The target is a winged helix-turn-helix domain-containing protein from an unclassified Streptomyces.

Target sequence: MGRTRAAVLHAIATHPGCNTAELAAVLGIGPSGASQHATVLRQAGLVTTLRHRNSAVHTPTSTGLSLLMLHN

Starting nanobody, numbered sequentially like the target: QVQLQESGGGLEQAGDSLRLSCAASGLTFSTYAMGWFRQAPGKEREFVAYISSNGSFTYYTNSVKGRFTISRDNAKNTVYLQMNSLKPEDTAVYYCARTAPGYYLNRAEAYDYWGQGTQVTVSS

Computed backbone of the complex, before any changes:
Amino acid sequence: MGRTRAAVLHAIATHPGCNTAELAAVLGIGPSGASQHATVLRQAGLVTTLRHRNSAVHTPTSTGLSLLMLHN
Amino acid sequence: QVQLQESGGGLEQAGDSLRLSCAASGLTFSTYAMGWFRQAPGKEREFVAYISSNGSFTYYTNSVKGRFTISRDNAKNTVYLQMNSLKPEDTAVYYCARTAPGYYLNRAEAYDYWGQGTQVTVSS
């Protein structure tokens, strides 16, 4: 997983339930960039996106969390 | 000026339980995920447990899974580590730490503030 996608997954894992605007703010990028990264992670099975009170919110999957753990 | 202070360490016998606390000072404690690490003499600091900012996700290193529980109380700015069924191999200085922006949750480099540590000693 590339450094950018790892950083996005890390932000979601540390802020579970964040919406795309919050994710963009944490990452210091534009909302469309944050949305694109979240979509890639969701399509890869690393994040789920759910609707909650008019917002799309992101949480990590168990697979996503395991990729944030370096196994030696 | 984030400060973390661990407490609750001590001398225990194998099979005993012990609860560690980590008090944080800072206005934004509830926006940070937290971790526990430990360091035995002559070894590198190793990851023990992780908890997300709202407490909804936890992760444990394999050697403590089922015995240790990480929890948090954001109203008290405190993280806990409940350690049950202690083993001599759990002997270490235990550190709590606050996440930084990073890549891995089980690497010390992903944490930017650390407590001073509390000693846990488990005799057979």

All structures and binding effects here, however plausible, are computed rather than measured.

The first round makes the substitution R107Y in the binder's CDR3, where arginine rests against the target's L70. Relative to the starting design, our baseline, R107Y is predicted to be detrimental to binding. The variant cannot be placed reliably on the target, so its contacts are unknown. A rigid ring may be a poor substitute for the flexible, charged arginine, and the baseline stands.

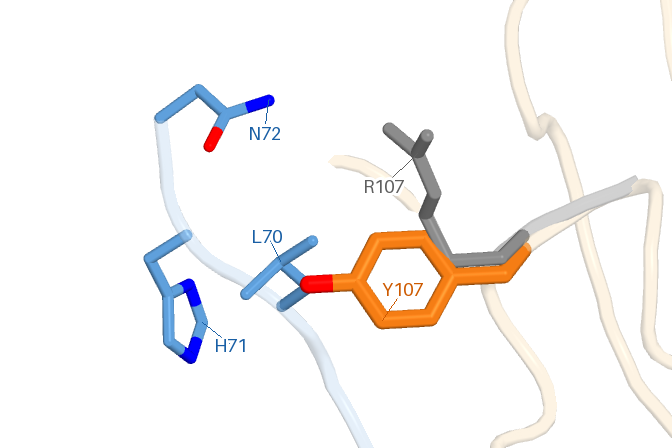
R107Y, overlaid on the earlier pose near target L70, H71 and N72, with the old side chain gray, the new one orange and target residues blue. Dashes in these pictures mark polar contacts in a single prediction; some don't hold up in repeat predictions, and the text doesn't count them.

Next comes Y104I, replacing a CDR3 tyrosine that lies against target L68, M69 and L70. With this substitution, predicted affinity falls. No dependable pose emerges, but a short, branched side chain probably cannot cover this hydrophobic stretch as a flat ring does. Tyrosine stays.

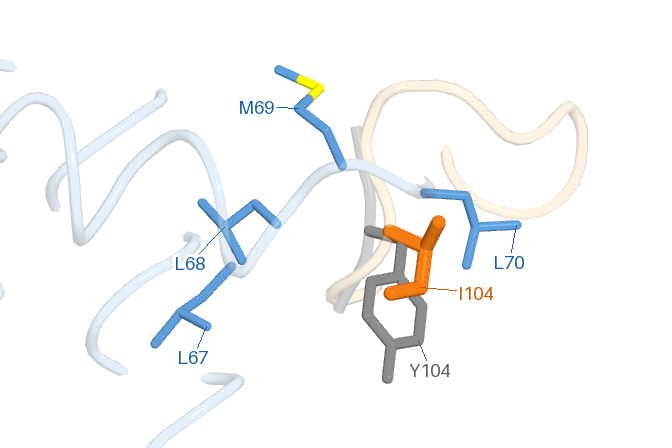
Y104I beside target L67, L68, M69 and L70.

Also in CDR3, A100H enlarges a residue that only grazes target H10. The variant is predicted to bind no differently from the baseline. Histidine likewise makes little contact. The backbone of binder G102 gains a hydrogen bond to H10, while binder Y103 loses its bond to target R3 and binder Y104 leaves target L68. These shifts may cancel, and alanine is kept.

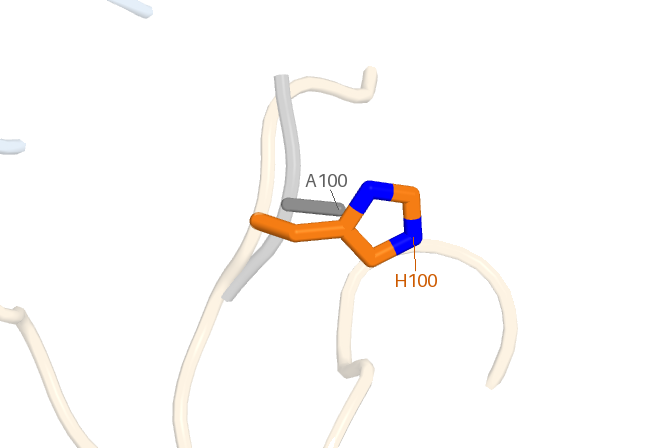
A100H, with no target residue near enough to draw.

In CDR2, F57I replaces a phenylalanine that touches the target's P16, T59, P60 and L65. This variant is expected to bind far more strongly than the baseline. Isoleucine keeps P16, P60 and L65 and gives up T59. The shorter contact list does not explain the gain, though a compact aliphatic group may fit between two prolines and a leucine more comfortably than a ring. F57I enters the baseline.

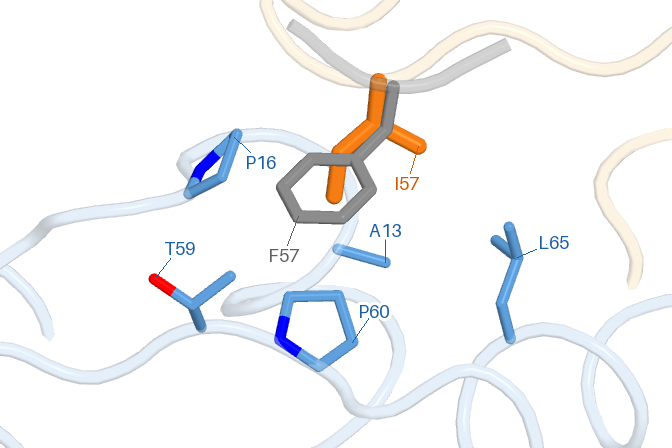
F57I among target A13, P16, T59, P60 and L65.

The following round pairs Y104R with E109S in CDR3. The tyrosine covers target L68 through L70, whereas the glutamate has no lasting contact. Together the substitutions are predicted to be detrimental to binding. R104 forms a backbone hydrogen bond with L68 but packs against target H71 and N72 instead, and S109 remains unengaged. Binder N106 shifts its hydrogen bond from the L70 backbone to that of M69, binder T31 loses its bond to target H15, and binder Y103 leaves target R3. Uncovering the hydrophobic stretch may be the cost, although the substitutions cannot be separated. Neither is kept.

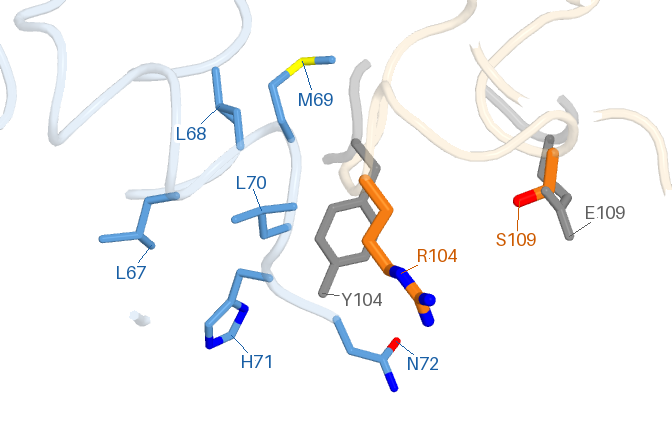
Y104R and E109S, with target residues L67 through N72.

T99I alters a CDR3 threonine that just brushes target T14. With this change, modelled affinity rises sharply. Isoleucine packs against T14, a helix residue, and exchanging a hydroxyl for hydrocarbon probably suits the methyl-bearing side of that threonine. T99I joins the baseline.

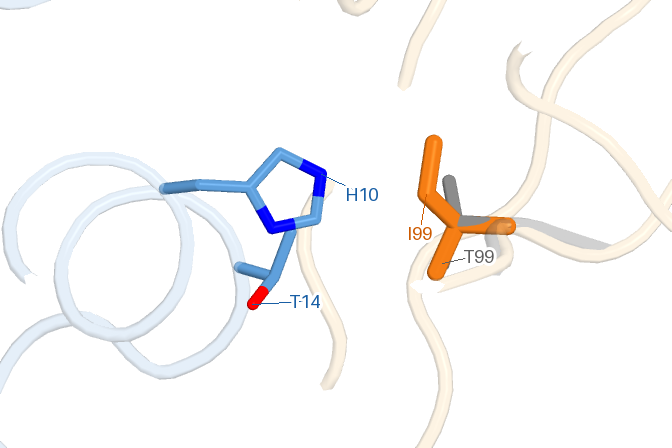
T99I beside target H10 and T14.

Y50R and N106L are then made together. Y50, in CDR2, hydrogen-bonds to the backbone of target A13, while N106, in CDR3, touches target M69 and L70 and bonds to the L70 backbone. The variant is predicted to be a much weaker binder than the baseline. It has no trustworthy pose. Leucine cannot make a side-chain hydrogen bond and arginine has a different reach from tyrosine, so either could be responsible. Both are discarded.

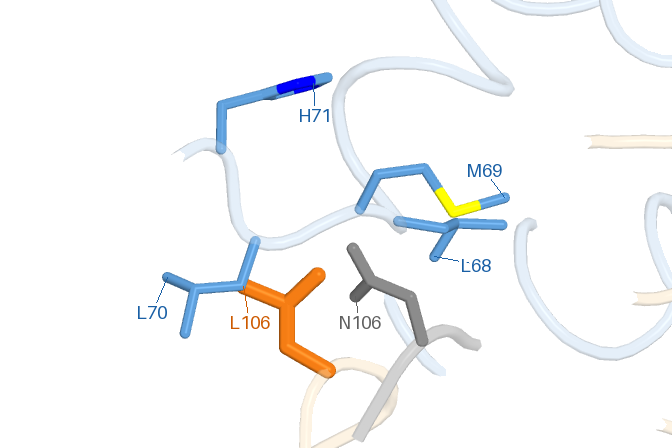
N106L, overlaid on the earlier pose near target L68, M69, L70 and H71.

Another round combines Y59I in CDR2 with Y103F in CDR3. In the current baseline, these tyrosines touch target M69 and A6, respectively. The variant is predicted to bind more strongly than the baseline. I59 retains M69, and F103 adds target M1, L67 and L68 to A6, although binder L105 loses contact with M69. Shedding hydroxyls may suit these nonpolar surroundings, but neither substitution can take the credit alone. Both enter the baseline.

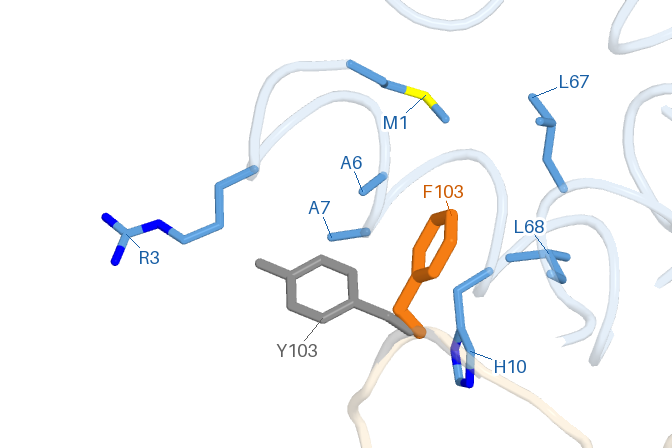
Y103F among target M1, R3, A6, A7, H10, L67 and L68.

S53G and I99Q change two residues that meet target T14. S53, in CDR2, bonds to its backbone through both side chain and main chain, and I99 packs against it. The pair is expected to be very detrimental to binding. G53 keeps only the main-chain bond. Q99 turns to target H10, touching and hydrogen-bonding to it, and binder G102 also bonds to H10. These additions apparently cannot offset what is lost at T14, and the baseline is unchanged.

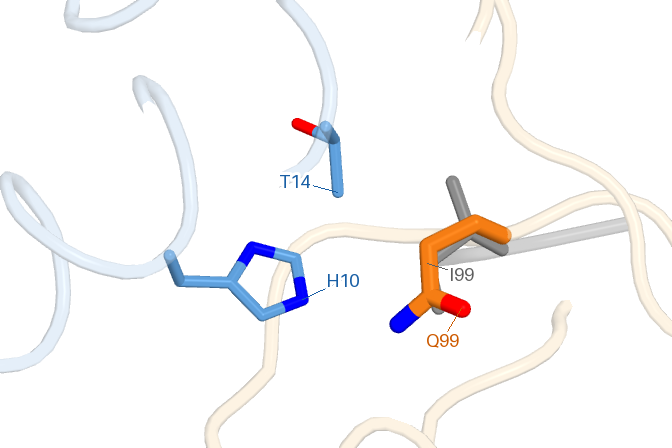
I99Q beside target H10 and T14.

Y104F removes the hydroxyl from the ring lying on target L68, M69 and L70. Predicted affinity holds steady. Phenylalanine preserves the same contacts, which, alongside the isoleucine and arginine variants, suggests that the ring matters and the hydroxyl is dispensable. The baseline keeps tyrosine.

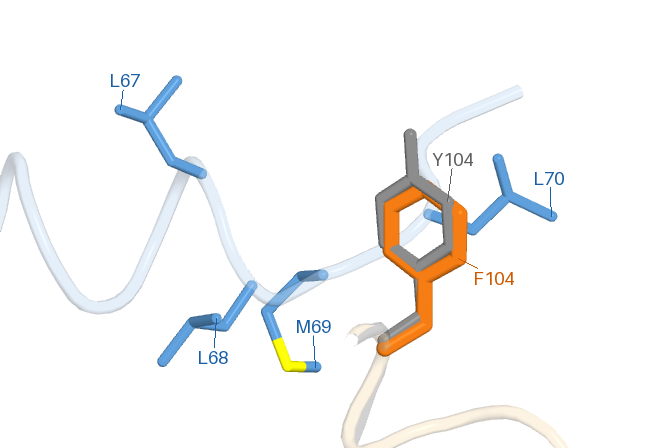
Y104F beside target L67, L68, M69 and L70.

N106P replaces the asparagine that touches target M69 and L70 and bonds to the L70 backbone. This variant is expected to be a far weaker binder than the baseline. Its position on the target is uncertain. Like the leucine tried earlier, proline cannot supply the side-chain hydrogen bond, and it may also distort CDR3. Asparagine remains.

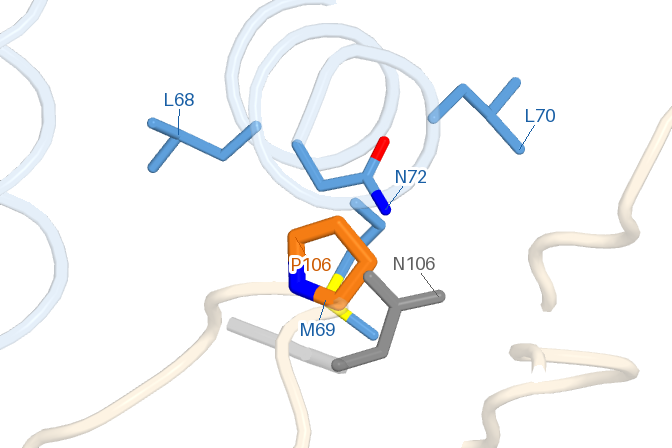
N106P near target L68, M69, L70 and N72.

In CDR2, S52I changes a serine that sits against target P16. The variant is predicted to bind much more weakly than the baseline. No reliable pose is found, but a bulky, branched side chain may crowd the loop carrying P16. The substitution is dropped.

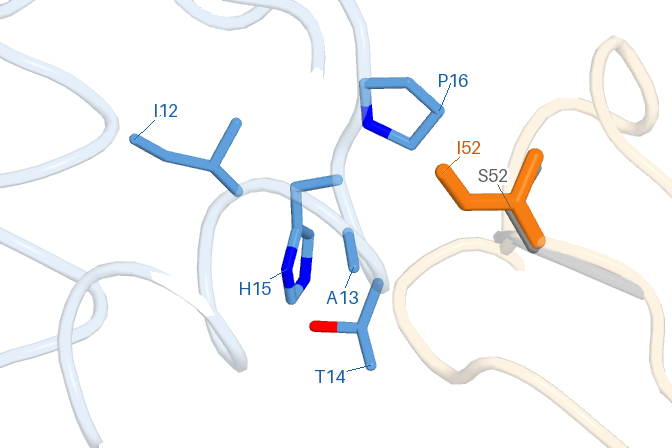
S52I, overlaid on the earlier pose near target I12 through P16.

A33G in CDR1 is next combined with I99D, and both original residues pack against target T14. Relative to the baseline, the pair is predicted to be very detrimental to binding. G33 scarcely reaches T14, while D99 touches target H10 and hydrogen-bonds to H10 and T14. Binder G102 and L105 also engage H10, and binder Y50 moves its bond from target A13 to T14. Meanwhile, binder T31 and N54 lose their bonds to target H15 and P16. New polar contacts seem a poor exchange for nonpolar packing, particularly if a charge is buried, though the blame cannot be divided. Neither substitution is retained.

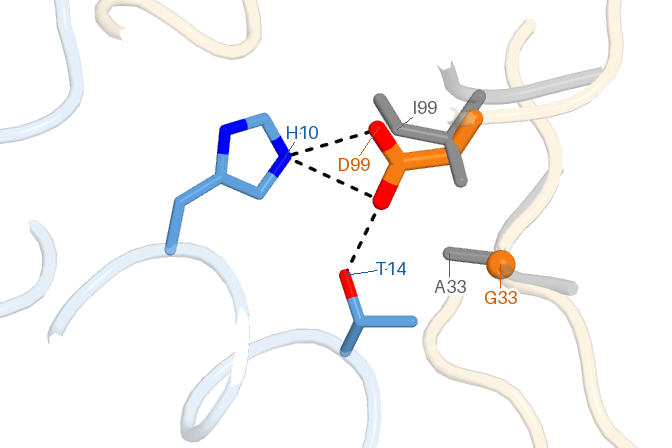
I99D and A33G, with target H10 and T14.

I57F and I59Y restore the original CDR2 aromatics. Binder I57 touches target P16, P60 and L65, and binder I59 touches target M69. With these reversions, predicted affinity falls steeply. F57 trades L65 for target T59, and Y59 still meets M69. Binder L105 regains M69, while binder F103 loses target L67. The result agrees with the preference for isoleucine at 57 but does not isolate position 59. Both isoleucines stay.

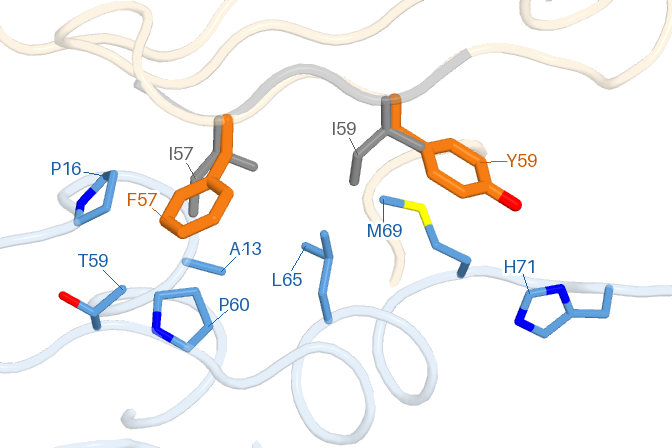
I57F and I59Y, with target A13, P16, T59, P60, L65, M69 and H71.

I99V shortens the side chain packed against target T14. The variant is predicted to be no different from the baseline in binding. Valine only skims target H10 and T14, the backbone of binder A100 gains a bond to H10, and binder F103 loses target L67. Nonpolar character may therefore matter more here than close packing. Isoleucine is retained.

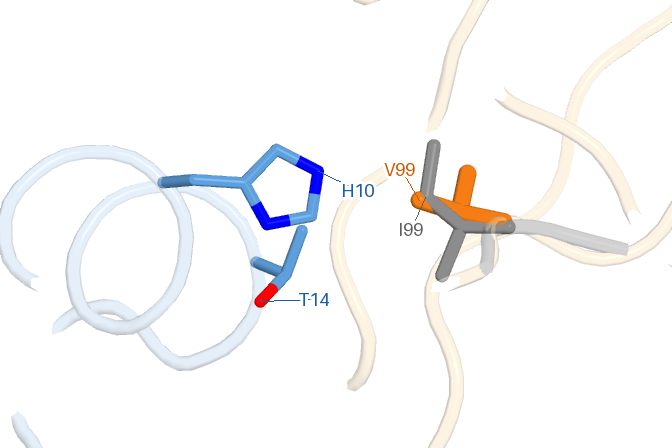
I99V beside target H10 and T14.

S52N puts an amide in place of the serine against target P16. This variant is expected to show far weaker binding than the baseline. Again the pose is unresolved. Since polar asparagine and nonpolar isoleucine both fare badly, size is the likelier problem, and serine stays.

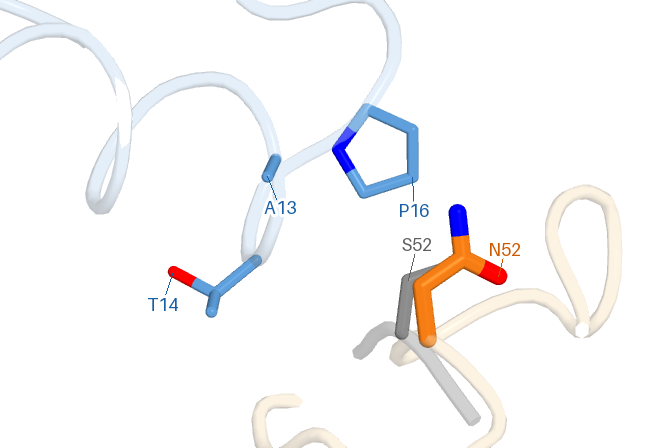
S52N near target A13, T14 and P16.

I99T returns the starting residue to the position where isoleucine packs against target T14. It is predicted to be detrimental to binding. Threonine makes only glancing contact with T14, yet so does the similarly shaped valine, which is tolerated. That comparison points to the hydroxyl as the probable liability. The baseline keeps isoleucine.

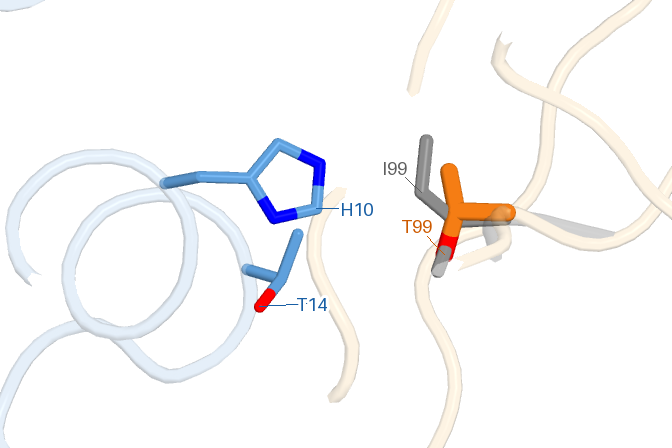
I99T beside target H10 and T14.

N54L replaces a CDR2 asparagine that hydrogen-bonds to the backbone of target P16. With this substitution, modelled affinity falls. Leucine finds no lasting contact, so the bond appears to be lost with nothing in return. Asparagine is kept.

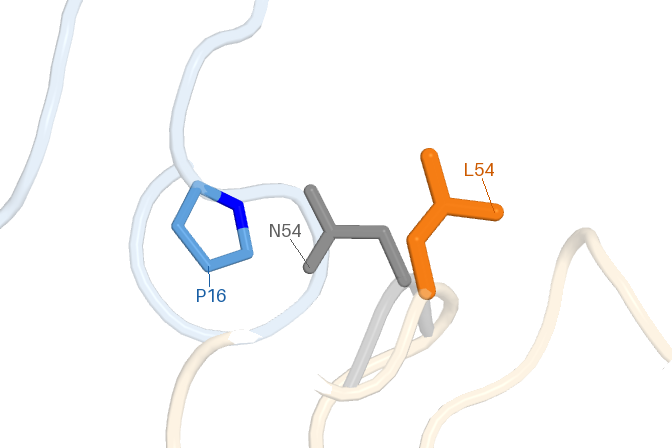
N54L near target P16.

The best design carries F57I, Y59I, T99I and Y103F. It has a confidently modelled interface and is predicted to bind far more strongly than the starting nanobody.

Final sequence: QVQLQESGGGLEQAGDSLRLSCAASGLTFSTYAMGWFRQAPGKEREFVAYISSNGSITIYTNSVKGRFTISRDNAKNTVYLQMNSLKPEDTAVYYCARIAPGFYLNRAEAYDYWGQGTQVTVSS

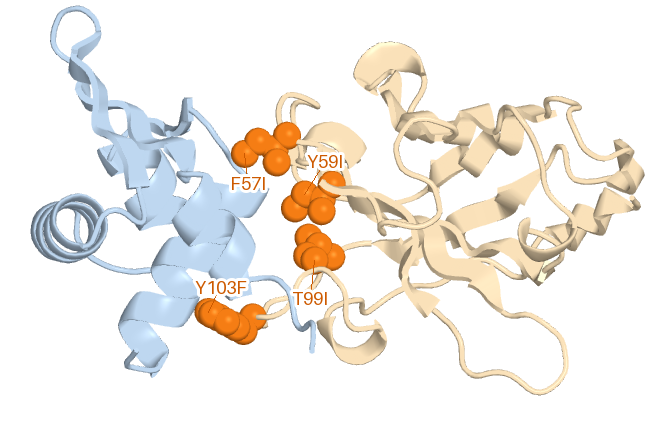
The whole final complex, with the target pale blue, the binder pale orange and side chains that differ from the start as orange spheres.

Against this target, the predictions favor nonpolar side chains on its hydrophobic surfaces and polar ones where its backbone offers hydrogen bonds. Binder position 57 prefers isoleucine to phenylalanine against target P16, P60 and L65, and position 99 suits isoleucine or valine beside target T14. Position 104 calls for an aromatic ring across target L68 through L70. Binder I59 on target M69 and F103 on target M1, A6, L67 and L68 are favored as a pair.

Around these, the predictions support keeping a small serine at binder position 52, asparagines at 54 and 106 for the backbones of target P16 and L70, and arginine at 107 against L70. Binder A33, Y50 and S53 also seem worth preserving, although they were changed only in combinations. The things to avoid are extra bulk at 52, polar or charged groups at 99, loss of the ring at 104, and replacing a backbone-bonding asparagine with a side chain that cannot make the bond.